The binder covered a surface of a four-helix bundle protein from Flavobacterium that took in a loop bearing Leu59, Phe60 and Lys65, a strand around Lys6 and Ile7, and a helical face running from Leu93 to Phe104. It was a nanobody, numbered here sequentially along its chain, as is the target. All structures and all shifts in binding came from computation, not from experiment.

Target sequence: MKITLKINADSISAVNKLTHQIVYNSSPDKEVKLVQSICFDLAKKFQKAHQNSIENNNLFNSSKKQTINLKYHEAYALEKMIMLLIQSVNDDLARNSLNKIKDFINQKIA

Starting nanobody: QVQLVESGGGSVQAGGSLRLSCAASGSDLSGAIMGWYRQAPGKQRELVAAISPYGITQYADFVKGRFTISRDNAKNTVYLQMNSLKPEDTAVYYCKALGNGPLDSDYDYEYWGQGTQVTVSS

Co-folded model of the target and the binder:
Amino acid sequence: MKITLKINADSISAVNKLTHQIVYNSSPDKEVKLVQSICFDLAKKFQKAHQNSIENNNLFNSSKKQTINLKYHEAYALEKMIMLLIQSVNDDLARNSLNKIKDFINQKIA
Amino acid sequence: QVQLVESGGGSVQAGGSLRLSCAASGSDLSGAIMGWYRQAPGKQRELVAAISPYGITQYADFVKGRFTISRDNAKNTVYLQMNSLKPEDTAVYYCKALGNGPLDSDYDYEYWGQGTQVTVSS
Repeated sequence: MKITLKINADSISAVNKLTHQIVYNSSPDKEVKLVQSICFDLAKKFQKAHQNSIENNNLFNSSKKQTINLKYHEAYALEKMIMLLIQSVNDDLARNSLNKIKDFINQKIA
Repeated sequence: QVQLVESGGGSVQAGGSLRLSCAASGSDLSGAIMGWYRQAPGKQRELVAAISPYGITQYADFVKGRFTISRDNAKNTVYLQMNSLKPEDTAVYYCKALGNGPLDSDYDYEYWGQGTQVTVSS
């Protein structure tokens, strides 16, 4: 099962920040450790997408949304990561973007 | 209806300055990418400057530090401060707003102003 995200540069940046946060956090919780193990690969995907948005996009370019394909377990981990970390996100625009991504993924995998 | 209204254009001697304003009405555009394009006679419309909702700016290479874009979200307005103007800056300057939601399923929008003439004399 493959979940396709087509997301803008600001949302890519918001996810990229969270993947870096969860990868560096130590936790004894087995569920958090599982999410962290998957997020190593997610972090690579979103870091590359973030770099592309900086180097290749005009701010007005209608193609600045990027397609990111997720396997089922990657989508599950992304949703869980957002749920775990959303309370620490202070920026309203970033929080809105992350909640939309979370809701989209939940709709696709539920 | 969303409207973008440019002001601040006019004629100025080379080396002079102008400040363009673009006021938006009909919707809160604080979440939009906003900016300026220009079009000289016989040329294609080209990007001058853009600013993101988070304050990230982008400038065309020909600007070379002479122009500064800024925004005031409380006034729903974007500004272009143009210093050290050259005759080659003579063009119609258009304001642009682009709404680009987080996901492809989100509603996107694009608006243009009617343009304001800038003329720089030798």

Each mutant was made from, and compared with, the best design so far, called the parent.

The first mutant carried phenylalanine in place of Ala50 and tryptophan in place of Leu103, and it underperformed in silico. In the parent, Ala50 of CDR2 lay against target Leu59 and Phe60, while Leu103 of CDR3 nestled among target Ile7, Lys100, Ile101 and Phe104. The mutant could not be placed reliably. Either larger side chain may have crowded its site.

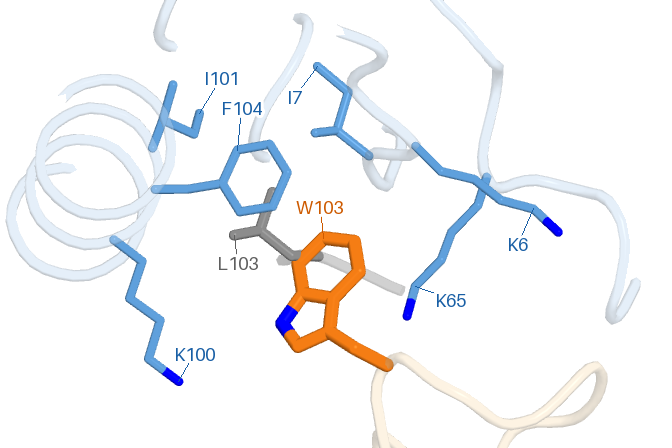
Tryptophan (orange) in place of Leu103 (gray), overlaid on the parent's pose, with target residues including Ile7, Lys100, Ile101 and Phe104 in blue. Throughout, dashed lines are the polar contacts of just the one model drawn; some don't hold up in repeat predictions, and the text doesn't count them.

Isoleucine in place of Tyr54, in CDR2, performed about as well as the parent and was not kept. The tyrosine had rested on target Leu93, whereas isoleucine only grazed that residue and target Asp91, suggesting that this packing contributed little.

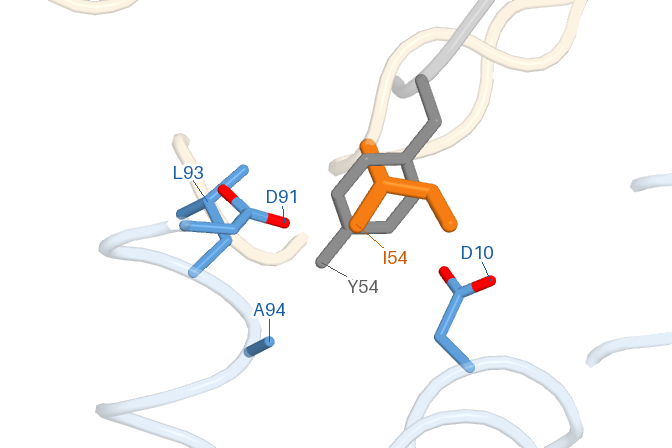
Isoleucine in place of Tyr54, with target Asp10, Asp91, Leu93 and Ala94.

With phenylalanine in place of Tyr54, the computed result was again level, and tyrosine stayed. The ring, now without its hydroxyl, lay against target Asp10, Asp91 and Leu93, but the broader contact brought no evident benefit.

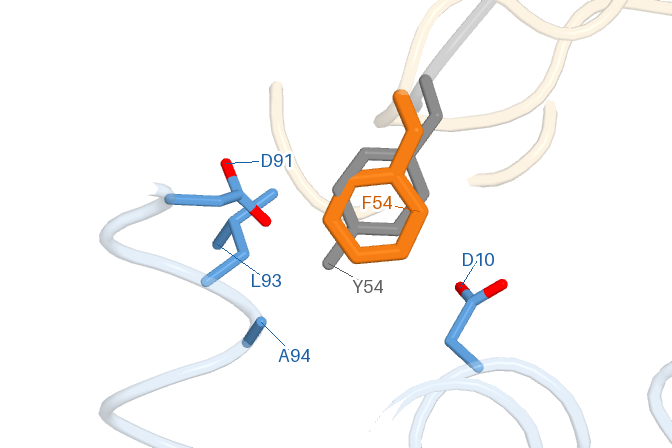
Phenylalanine in place of Tyr54, with target Asp10, Asp91, Leu93 and Ala94.

Alanine in place of Gly35, in CDR1, made no appreciable difference and was left behind. Its methyl group met target Phe60, which glycine had scarcely reached. Losses elsewhere, including the contact between binder Ala50 and target Leu59, may have offset this.

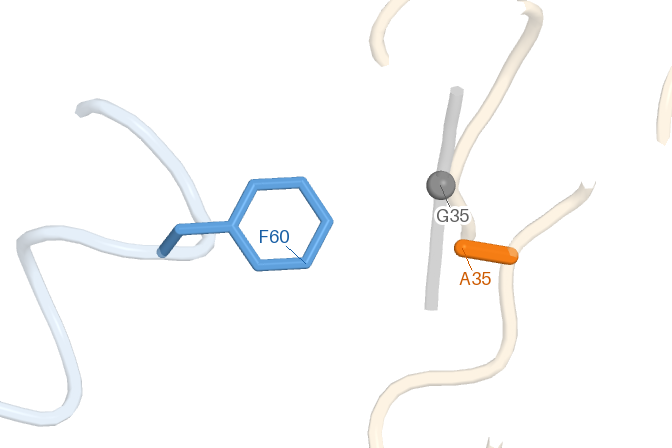
Alanine in place of Gly35, beside target Phe60.

A mutant with glutamate in place of Gln58, in CDR2, roughly matched the parent without replacing it. The two similarly shaped side chains both leaned on target Asn58 and Leu59 and hydrogen-bonded to the latter's backbone, so the added charge appeared to be tolerated.

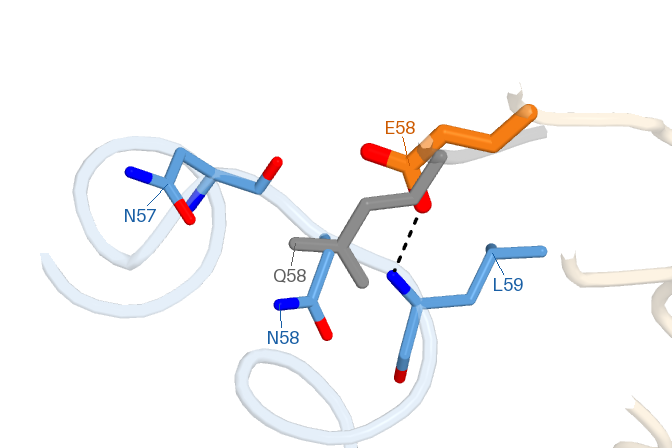
Glutamate in place of Gln58, with target Asn57, Asn58 and Leu59.

Threonine in place of Asp106, in CDR3, underperformed the parent in silico. The aspartate had formed a salt bridge with target Lys100, which neutral threonine could not supply. That loss was a plausible cause, although the mutant's own pose was uncertain.

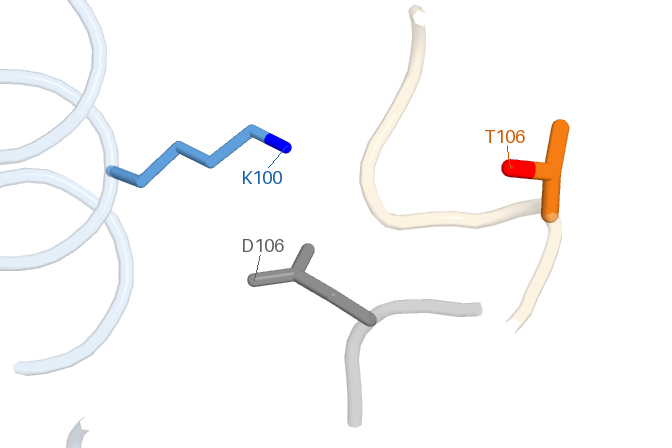
Threonine in place of Asp106, overlaid on the parent's pose, with target Lys100.

Histidine in place of Ser52, in CDR2, outperformed the parent in silico and was carried forward. Serine had only brushed target Leu59, whereas histidine lay against target Asp10 and hydrogen-bonded to it. Nearby, binder Pro53 met target Leu93 and binder Tyr54 gained a hydrogen bond to target Asp91, although CDR3 lost backbone hydrogen bonds to target Asn8. A longer polar side chain seemed to suit this acidic part of the site.

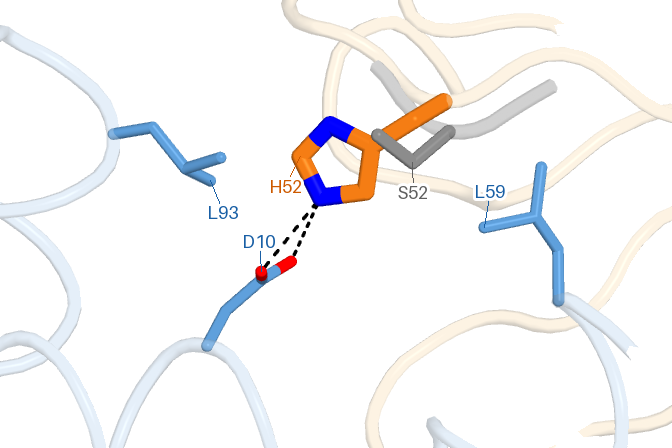
Histidine in place of Ser52, with target Asp10, Leu59 and Leu93.

Threonine in place of Asp106 was then tried on the new parent, and it underperformed by a wide margin in silico. Here the aspartate's salt bridge had been with target Lys6. The mutant again yielded no trustworthy pose, but both results pointed to the value of a negative charge near the target's lysines.

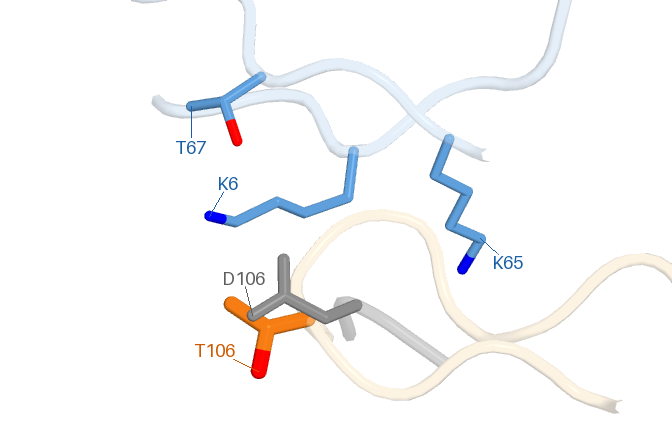
Threonine in place of Asp106, with target Lys6, Lys65 and Thr67.

Valine in place of Pro102, in CDR3, came out about even, so proline remained. The proline's backbone had hydrogen-bonded to target Lys65. Valine instead paired its backbone with that of target Asn8 and rested on target Ser97 and Lys100, while binder Leu103 lost its backbone pairing with target Lys6. The loop apparently traded one arrangement for a comparable one.

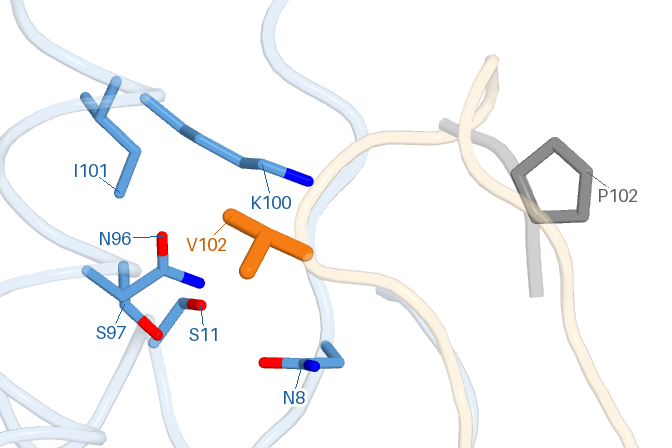
Valine in place of Pro102, with the parent overlaid on the new pose near target Asn8, Ser97 and Lys100.

The next mutant combined threonine in place of Ile33, in CDR1, with arginine in place of Ser105, in CDR3, and underperformed in silico. Threonine still touched target Leu59 and Phe60, and arginine preserved the serine's backbone hydrogen bond to target Lys65. The contacts did not explain the decline, and neither mutation could be singled out.

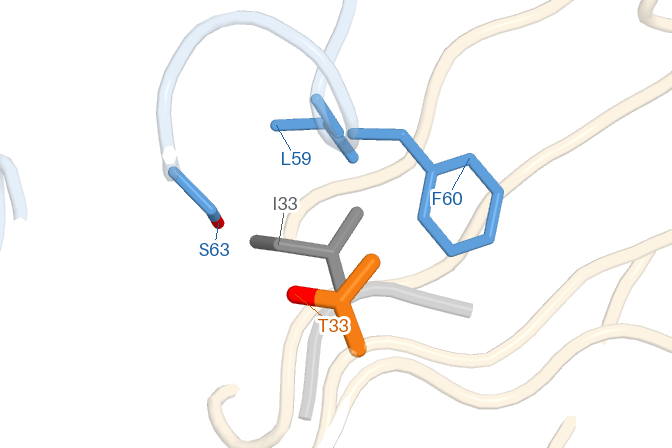
Threonine in place of Ile33, with target Leu59, Phe60 and Ser63.

With lysine in place of Asp104, in CDR3, the nanobody underperformed its parent in silico. Aspartate had lain against target Phe104, whereas lysine made only glancing contact with target Lys6. Binder Tyr54 and Gln58 also lost hydrogen bonds, though others formed elsewhere. A positive charge may have been poorly suited to this lysine-rich surface.

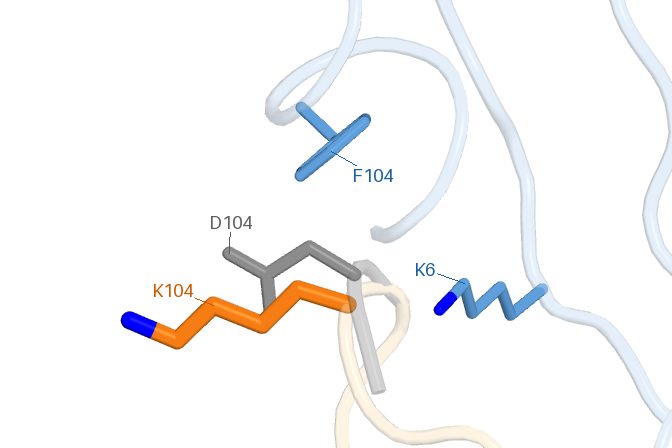
Lysine in place of Asp104, with target Lys6 and Phe104.

Arginine in place of Gln58 also underperformed in silico. The glutamine had hydrogen-bonded to the backbone of target Asn57 and Leu59 while lying along target Asn58 and Leu59. Arginine settled against target Phe60 instead, which apparently did not make up for those bonds.

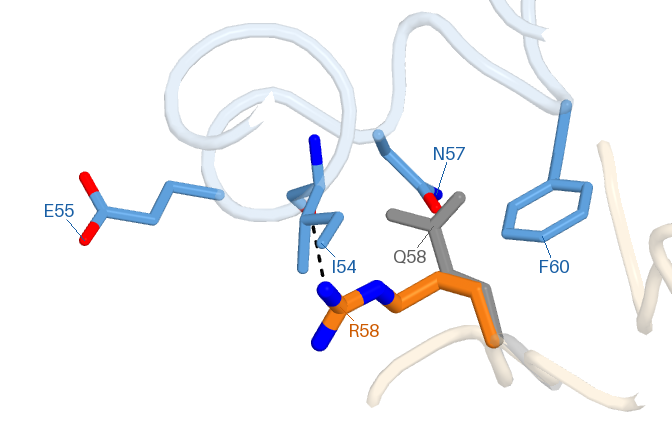
Arginine in place of Gln58, with the parent overlaid on the new pose near target Ile54, Glu55, Asn57 and Phe60.

Putting glycine in place of Gln58 gave another mutant that underperformed in silico. Without a side chain, the position lost its hydrogen bonds and hardly reached target Leu59 and Phe60, and binder Ile33 lost touch with target Leu59. Taken with glutamate and arginine, this suggested a need for a polar group at just the reach of the target loop's backbone.

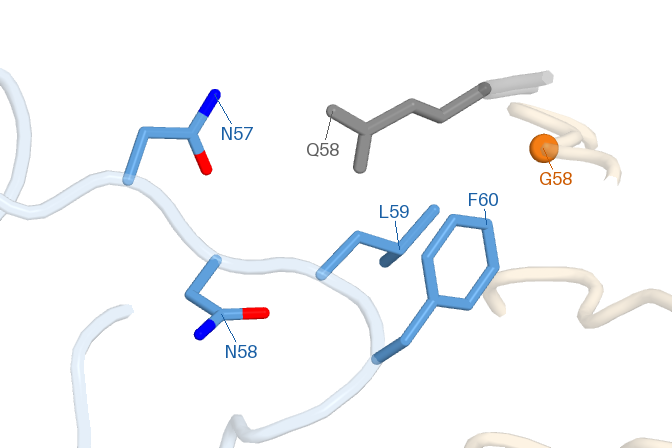
Glycine in place of Gln58, with target Asn57, Asn58, Leu59 and Phe60.

Arginine in place of Pro102 together with histidine in place of Asp108, both in CDR3, underperformed severely in silico. Both original residues had engaged target Lys65, proline through its backbone and aspartate through a salt bridge. No dependable pose emerged. A more positive loop, a more flexible one, or both could have been responsible.

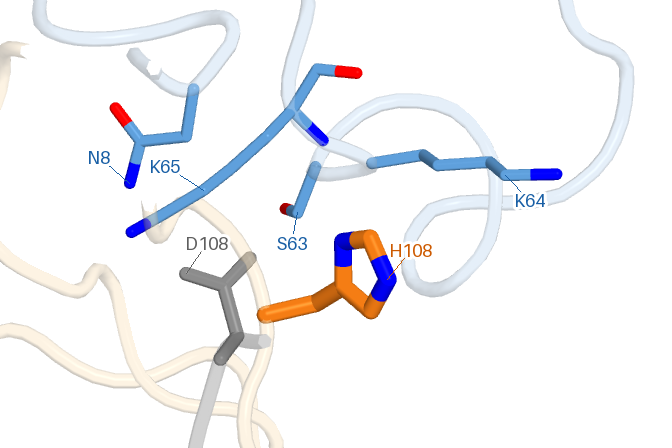
Histidine in place of Asp108, overlaid on the parent's pose, with target Asn8, Ser63, Lys64 and Lys65.

The mutant with proline in place of Asp104 outperformed in silico and became the parent. Where aspartate had met only target Phe104, proline fitted against target Lys100, Ile101 and Phe104, and its backbone hydrogen-bonded to that of target Lys6. Its nonpolar ring probably suited this helical face and may have steadied the loop. The gain came even though binder His52 and Tyr54 lost their hydrogen bonds to target Asp10 and Asp91.

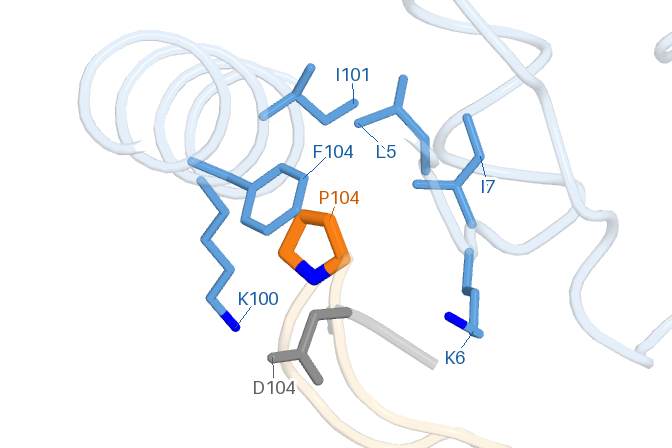
Proline in place of Asp104, with the parent overlaid on the new pose near target Lys6, Lys100, Ile101 and Phe104.

With glutamate in place of Pro104 and leucine in place of Asp106, the design greatly underperformed in silico. The pose shifted, and of the proline's contacts glutamate retained only target Phe104. Leucine lost the aspartate's backbone hydrogen bond to target Lys65 and merely skimmed target Lys6, Lys65 and Thr67. Earlier results at both positions made either mutation a plausible contributor.

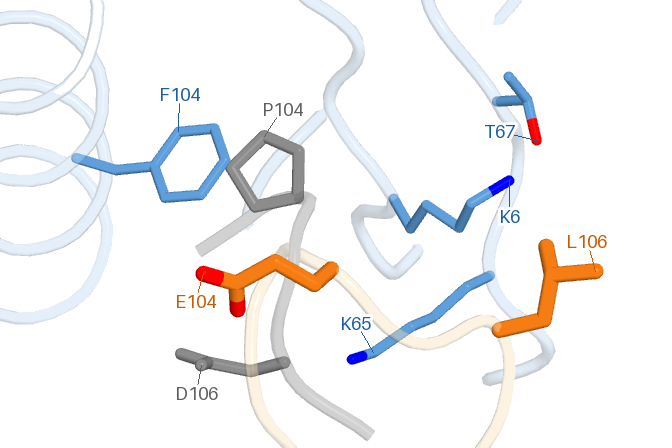
Glutamate in place of Pro104 and leucine in place of Asp106, with the parent overlaid on the new pose near target Lys6, Lys65, Thr67 and Phe104.

Valine in place of Ile33, paired with glutamate in place of Tyr107 in CDR3, outperformed the parent in silico, and both mutations were kept. Valine stayed against target Leu59 and Phe60 but no longer reached target Ser63. Glutamate lay along target Lys6 as tyrosine had, and added a salt bridge to it. That charge pairing offered a reasonable explanation, but neither mutation was tested alone.

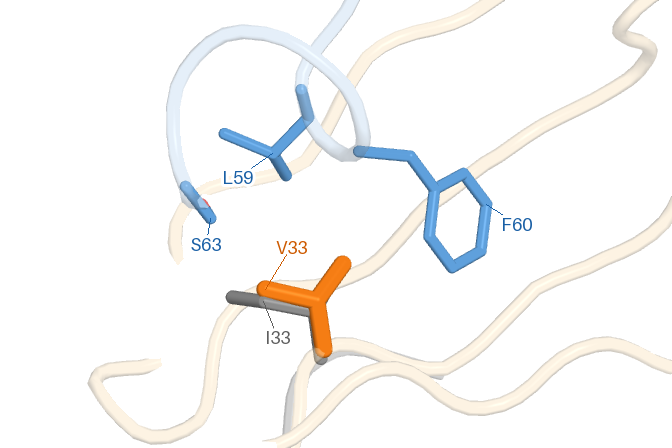
Valine in place of Ile33, with target Leu59, Phe60 and Ser63.

This last mutant, carrying Val33, His52, Pro104 and Glu107, was the best overall. It far outperformed the starting nanobody in silico, and its interface was predicted with moderate confidence.

Final nanobody: QVQLVESGGGSVQAGGSLRLSCAASGSDLSGAVMGWYRQAPGKQRELVAAIHPYGITQYADFVKGRFTISRDNAKNTVYLQMNSLKPEDTAVYYCKALGNGPLPSDEDYEYWGQGTQVTVSS

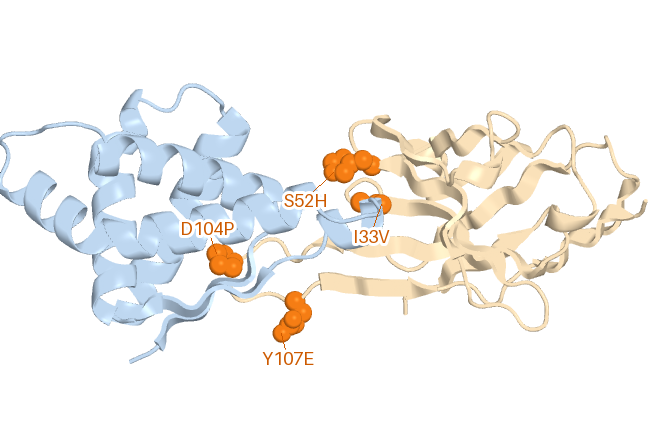
The whole final complex, with the target in pale blue, the binder in pale orange and the side chains that differ from the start as orange spheres.

The predictions favored a binder that enclosed target Leu59 and Phe60 in a largely nonpolar cradle, built from binder Val33, Tyr37, Leu47, Ala50, Lys96 and Leu98. Beside it, binder position 58 did best with glutamine or glutamate, able to hydrogen-bond to the target loop's backbone. Histidine was preferred to serine at binder position 52, although it ended up against target Leu59 without its earlier hydrogen bond, and position 54 was indifferent to the mutations tried. In CDR3, the predictions favored proline at 104 against target Ile7, Lys100, Ile101 and Phe104, backbone hydrogen bonds to target Lys6 and Lys65, and acidic residues at binder positions 106 to 108 near the target's lysines, with only Asp106 tested on its own. They argued against lysine at binder position 104, the loss of Asp106, and arginine or glycine at 58. Less certainly, since these mutations came in pairs, they also disfavored bulky aromatics at binder positions 50 and 103 and arginines added to CDR3.